# Fitting a minibinder to a DUF4440 protein

A tyrosine stands out from the first helix of the target, a DUF4440 domain-containing protein from Nitrosomonadales, and nonpolar side chains of a 63-residue minibinder gather around its ring. The binder's first helix lies between that helix and the target's sheet, while its first strand pairs with the sheet's edge.

Target sequence: MRLISVIWAYFYQVWANSELIQLNNPLGGILLGYEPIANLYKGIFAGSASVWVALSDIVEFQTDNMVVFAGRETGEFTKGETTVSLAIRTSRIVQWFGADIGWKQTHHHGSIDDPKLLAEYQQAVRGN

Starting binder: KVRVIDYAKTKNLNIPEAVVKVAMGIALDYISPEDSPDDIEIEFVTKNKEVKKELEKILKRLQ

Backbone model:
């Protein structure tokens, strides 16, 4: 009962309730649709972690009802004594769905183009 | 603990609610379903007054 709140409260605020939404994870693959994307957020690594993320080099491509935020998500992930640098090139599309719904994300593409950092990120997320 | 730092250096051509959704999306990426609600701490840092106002409005409705 009490465990549903934070992750799903954020999910419902962020992602459009639509079949035309897409998530391209830095670890690979393309998830299309509401349920596949929601299921991703159910299966994340366990354990205490500390994270900070800064947005930088952001360009906003804007129309009346859509904005693409393109740039960098950089920071650090710390778990125990292990610290992993986060260096993700990102694109996020946020669209207007009218006054009742507001702005919602319909697309996120993240990539890590440094092979060493990608491997470290994979180990931190998957536990390998 | 998750801390999201806005790109406060960007000019005021942004849409505050859209910026908030990006920031919350970043935070969402690092919230573990196995974390206790009492152990989850999320902080948003922005110098943009309109983004701060919109963020406070949305977060208040989640309580």
């Amino acid at each position: 009962m009490r465990l549903i709140s934070v992750i799903w409260a954020y999910f419902y605020q962020v992602w459009a309730n639509s079949e035309l939404i897409q998530l391209n994870n830095p670890l690979g693959g393309i998830l299309l649709g509401y349920e596949p994307i929601a299921n991703l957020y159910k299966g994340i690594f366990a354990g205490s972690a500390s994270v900070w993320v800064a947005l930088s080099d952001i360009v906003e491509f804007q129309t009346d009802n859509m904005v693409v935020f393109a740039g960098r998500e950089t920071g650090e992930f710390t778990k125990g004594e292990t610290t992993v640098s986060l260096a993700i090139r990102t694109s996020r599309i946020v669209q207007w769905f009218g006054a009742d719904i507001g702005w919602k994300q319909t697309h996120h593409h993240g990539s890590i183009d440094d092979p060493k950092l990608l491997a470290e990120y994979q180990q931190a997320v998957r536990g390998n | 603990k998750v801390r999201v730092i806005d790109y406060a250096k960007t000019k005021n051509l942004n849409i505050p609610e859209a910026v908030v959704k990006v920031a919350m999306g970043i935070a969402l990426d690092y919230i573990s379903p196995e974390d206790s609600p009492d152990d989850i701490e999320i902080e948003f840092v922005t110098k943009n007054k309109e983004v701060k106002k919109e963020l406070e409005k949305i977060l208040k409705r989640l309580q």

All structures and changes in binding described here are computed, not measured. Each design mutates the parent, the best design so far, and its mutations carry forward only if predicted binding improves.

## The rim of the interface

Problem: Binder E17, in the first helix, rests against target W103 and hydrogen-bonds to its backbone. What does E17A do to affinity?

Solution: It leaves predicted affinity about the same. Alanine loses the hydrogen bond and only grazes W103, but binder K21 now leans on that tryptophan, which may compensate.

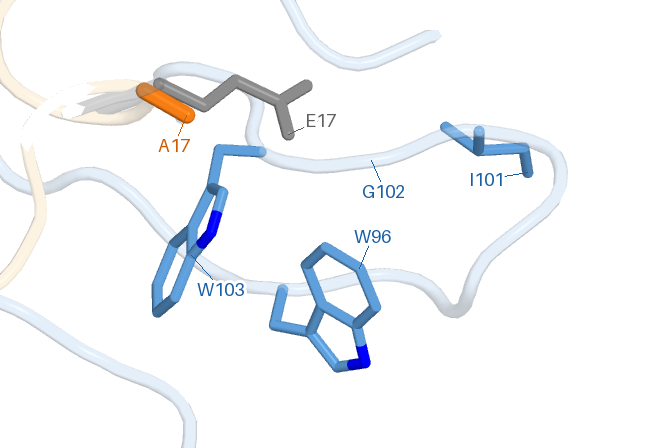
E17A, with the old side chain gray, the new one orange, and target W96, I101, G102 and W103 blue. Here and below, any dashes link polar atoms that lie close in one sampled model; the description keeps to bonds found in a majority of the models.

Problem: Binder I40, in the second strand, touches target V6. Is I40K an upgrade or a downgrade?

Solution: Neither; the prediction is a sideways move. Lysine finds no lasting partner, and binder S32 loses its hydrogen bond to target F45. The contact with V6 seems dispensable.

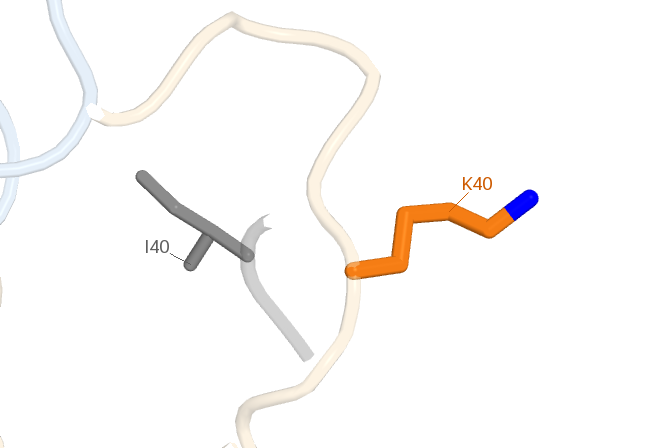
I40K, with the old binder laid onto the new pose and no target residue near enough to draw.

## The paired strand

Problem: Binder Y7, in the first strand, covers target L55, I58 and F69 and hydrogen-bonds to E60. Is Y7N harmful or helpful?

Solution: Neither, by the prediction. Asparagine gives up those contacts, but its backbone bonds to that of target L55. Longer strand pairing may offset the missing ring.

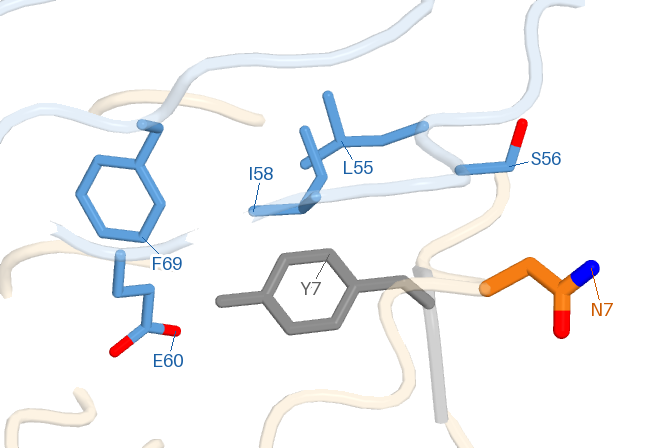
Y7N beside target L55, S56, I58, E60 and F69.

Problem: Binder I5, in the same strand, pairs with the backbone of target V53 and L55 and touches A54. What does I5H do to affinity?

Solution: Computed affinity hardly moves. Histidine keeps the same contacts, suggesting that this position does not strictly need isoleucine.

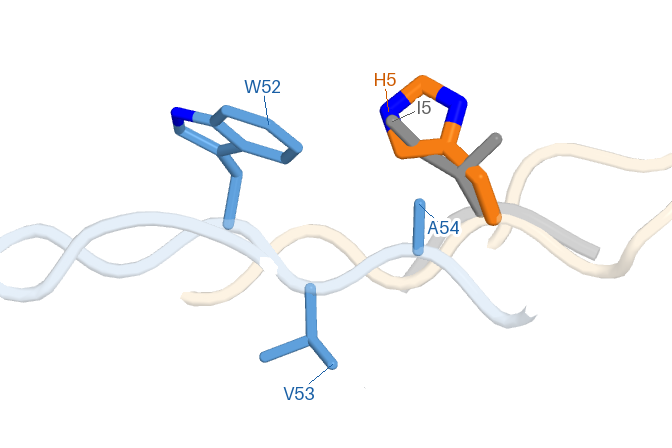
I5H beside target W52, V53 and A54.

Problem: Binder K1, at the chain's tip, bonds to the backbone of target A49 and V51, and binder I5 continues that pairing. Is K1R with I5F an upgrade or a downgrade?

Solution: Neither; modelled binding is about level. Both new residues only brush the target, losing their backbone bonds, while binder Y30 gains target F77. The contacts do not readily explain why this costs so little.

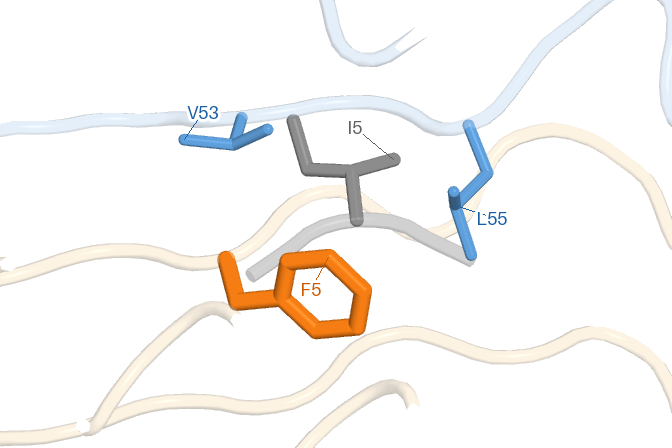
I5F near target V53 and L55, with the old binder laid onto the new pose.

## Along the target's first helix

Problem: Binder M24, in the first helix, lies against target Y10 and Q13, and binder S32, in the following loop, hydrogen-bonds to the backbone of target F45. Is M24L with S32G harmful or helpful?

Solution: Harmful, the prediction suggests. Leucine keeps Y10 but loses Q13, and glycine drops the hydrogen bond. Shorter reach or a looser loop could be responsible.

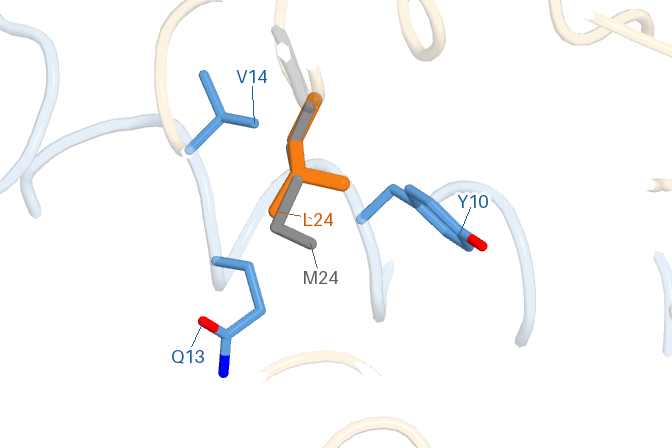
M24L beside target Y10, Q13 and V14.

Problem: The parent is still the starting binder, with I40 against target V6. What does I40F do to affinity?

Solution: It leaves predicted affinity essentially unchanged. The ring makes no stable contact with the target, while binder P37 takes up V6, perhaps covering the loss.

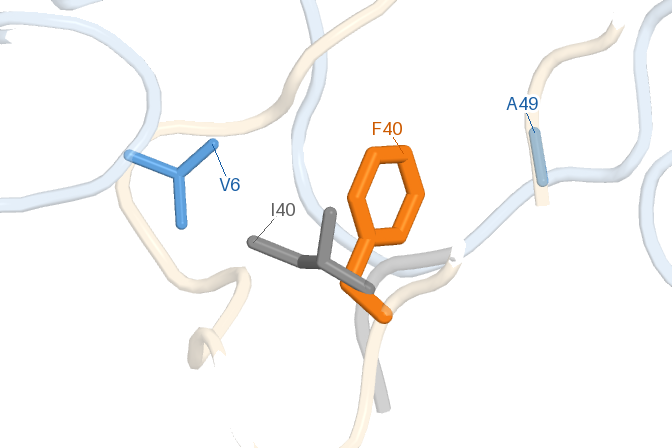
I40F with target V6 and A49.

Problem: Binder L28, in the first helix, nestles among target I7, Y10, F11 and Y41. Binder L59, in the second helix, just reaches Y10. Is L28Y with L59M an upgrade or a downgrade?

Solution: A large downgrade in predicted binding. Y28 loses target I7, and although M59 settles on target Y10, binder A27 and F44 leave it. Tyrosine may be too bulky for this pocket, though the methionine could contribute.

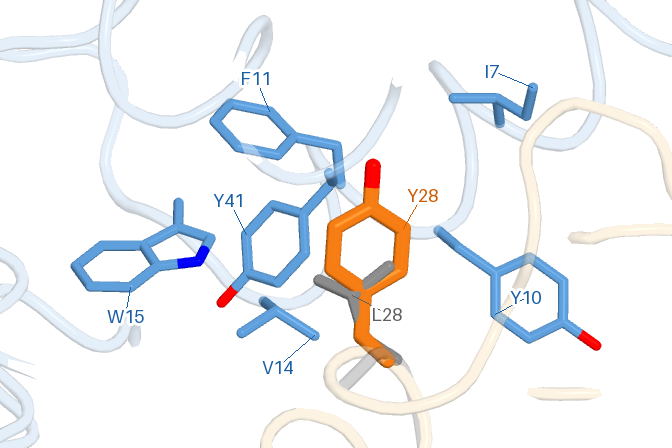
L28Y among target I7, Y10, F11, V14, W15 and Y41.

Problem: Binder S36 and D38, in the loop before the second strand, have no lasting hold on the target. Is S36K with D38E harmful or helpful?

Solution: Helpful, by the prediction, so this design becomes the parent. K36 only skims target V6, and E38 stays clear. Elsewhere, binder Y7, E17 and P37 gain target A54, G102 and V6 respectively, while binder I40 shifts from V6 to Y10 and some other contacts lapse. The binder may be seated differently, but no direct contact explains the gain, and neither mutation can be credited alone.

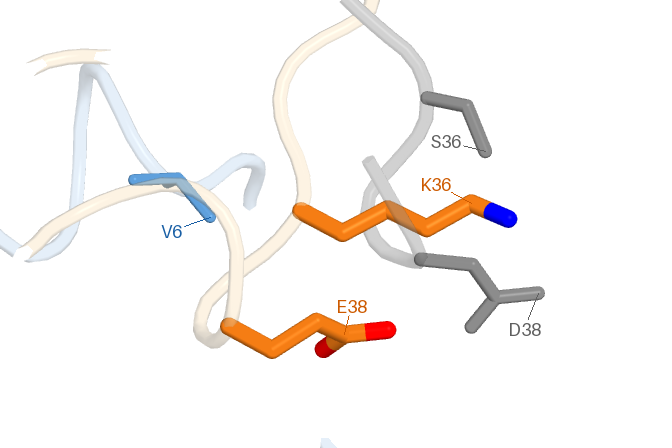
S36K and D38E with target V6, the old binder laid onto the new pose.

Problem: Binder V4, in the first strand, lightly touches target V53, and binder I40 now rests on target Y10. What does V4A with I40M do to affinity?

Solution: It lowers predicted affinity. A4 still only grazes V53, M40 trades Y10 for target V6, and binder I5 loses its backbone bond to target L55. Alanine favors strands less than valine does, so the pairing may fray, though either mutation could be responsible.

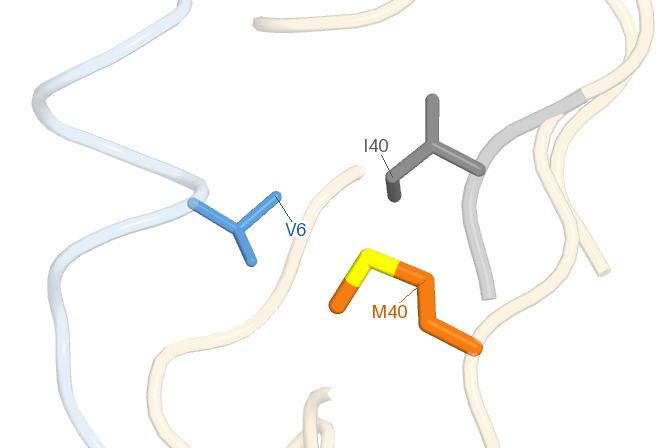
I40M near target V6, with the old binder laid onto the new pose.

## The sheet and the neighboring pocket

Problem: Binder I5 pairs with target V53 and L55 and touches A54. Binder E17 lies against target G102 and W103, bonding to the latter's backbone. Is I5S with E17V an upgrade or a downgrade?

Solution: A predicted downgrade. Serine keeps the strand contacts, but valine loses G102 and the hydrogen bond, and binder A18 leaves W103. Since E17A shed that bond harmlessly in the earlier parent, the cause may instead be valine's poor fit to a helix or serine's weaker preference for strands.

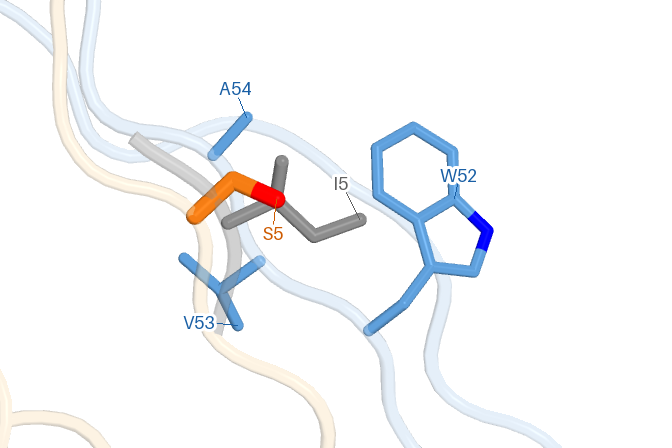
I5S beside target W52, V53 and A54.

Problem: Binder I15, in the loop before the first helix, touches target Q62 and W103, while binder L28 fills the pocket of target I7, Y10, F11 and Y41. Is I15V with L28Y harmful or helpful?

Solution: Very harmful to computed binding. V15 loses Q62, Y28 loses Y41, and binder A27 again leaves Y10. A similar drop with a different companion mutation points toward crowding by the tyrosine.

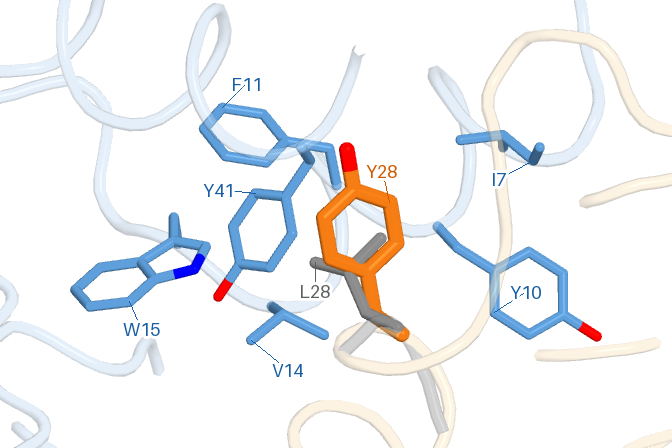
L28Y surrounded by target I7, Y10, F11, V14, W15 and Y41.

Problem: Binder I31, just past the first helix, sits against target V6, I7 and Y10. What does I31F do to affinity?

Solution: It lowers modelled affinity. Phenylalanine keeps the same partners, but binder K1 and R3 lose backbone bonds to target V51 and V53 respectively. The larger ring may shift the binder enough to strain the strand pairing.

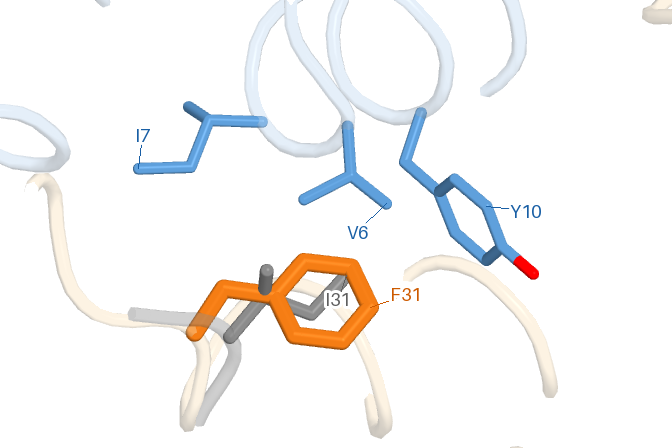
I31F against target V6, I7 and Y10.

Problem: Binder I15 touches target Q62 and W103, and binder G25, in the first helix, scarcely meets target V14 and R92. Is I15F with G25L an upgrade or a downgrade?

Solution: A steep downgrade, as predicted binding goes. F15 adds target D64 and V67, and L25 reaches target V14, W15 and Q105, yet binder A27 and L28 both lose target Y10. The added bulk, plausibly at position 25, may wedge the helix out of place.

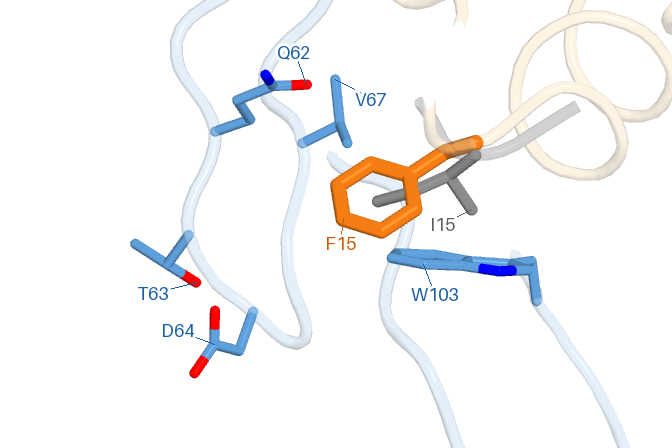
I15F beside target Q62, T63, D64, V67 and W103.

Problem: In this parent, binder Y7 rests on target A54, and binder L28 on target I7, Y10, F11 and Y41. Is Y7A with L28F harmful or helpful?

Solution: Severely harmful, the prediction says. A7 only brushes target L55. F28 keeps the pocket contacts, but binder A27 once more loses Y10. Phenylalanine has no hydroxyl, so ring size seems the shared difficulty at position 28, although Y7A may add to it.

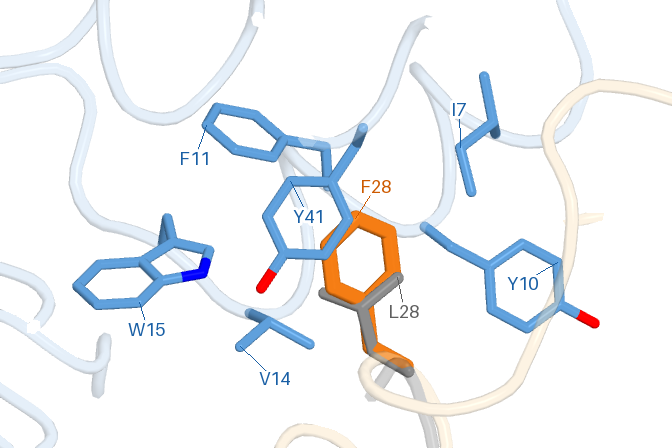
L28F among target I7, Y10, F11, V14, W15 and Y41.

Problem: Binder D6, in the first strand, makes only glancing contact with target L55. What does D6F do to affinity?

Solution: It raises predicted affinity, and the mutation is kept. F6 covers target L55, I58 and F69, while binder Y7 adds target S56. A nonpolar ring probably suits this greasy patch better than a carboxylate does, and it fills a site that Y7 occupied in the starting binder but has since left.

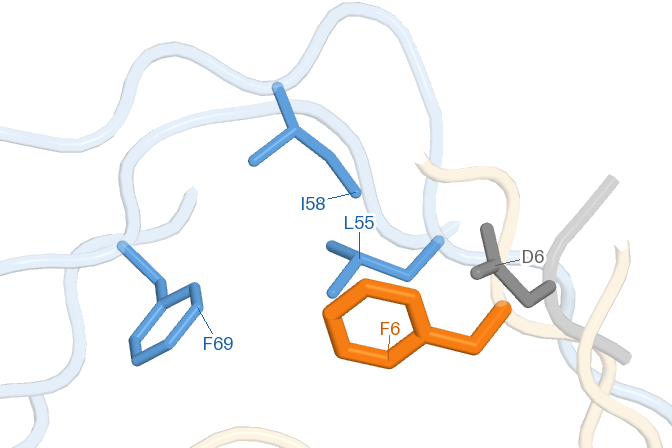
D6F against target L55, I58 and F69.

## The whole interface

The best design carries D6F, S36K and D38E. It is predicted to bind far better than the starting binder, and its interface is modelled with confidence.

Final binder: KVRVIFYAKTKNLNIPEAVVKVAMGIALDYISPEDKPEDIEIEFVTKNKEVKKELEKILKRLQ

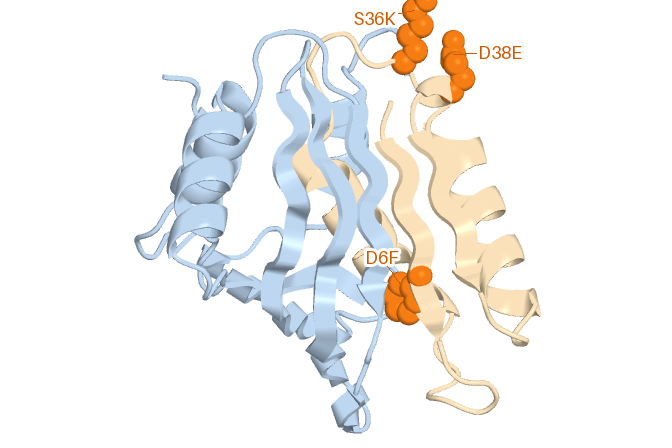
The final complex, with the target pale blue, the binder pale orange and side chains that differ from the start as orange spheres.

The predictions favor a binder whose first strand keeps its backbone bonds, from positions 1, 3, 5 and 7, to target V51, V53 and L55, and offers an aromatic side chain at position 6 to target L55, I58 and F69.

They also favor a close fit against the target helix bearing Y10, with methionine at binder position 24, small residues at 25 and 27, and medium aliphatic side chains at 28 and 31. On the sheet, nonpolar binder A18, V19 and V22 cover target F69, binder I26 and Y30 meet target V53, and binder D29 forms a salt bridge with target R92, though these positions go untested. In the outer loop, binder K36 and E38 are favored as a pair, for unclear reasons.

The main thing to avoid, by these predictions, is extra bulk where the fit is already snug. A ring at binder position 31 lowers predicted binding by itself, and every design with a ring at 28 or leucine at 25 falls sharply, though always alongside a second mutation. The favored place for an added ring is the open nonpolar patch on the target's sheet.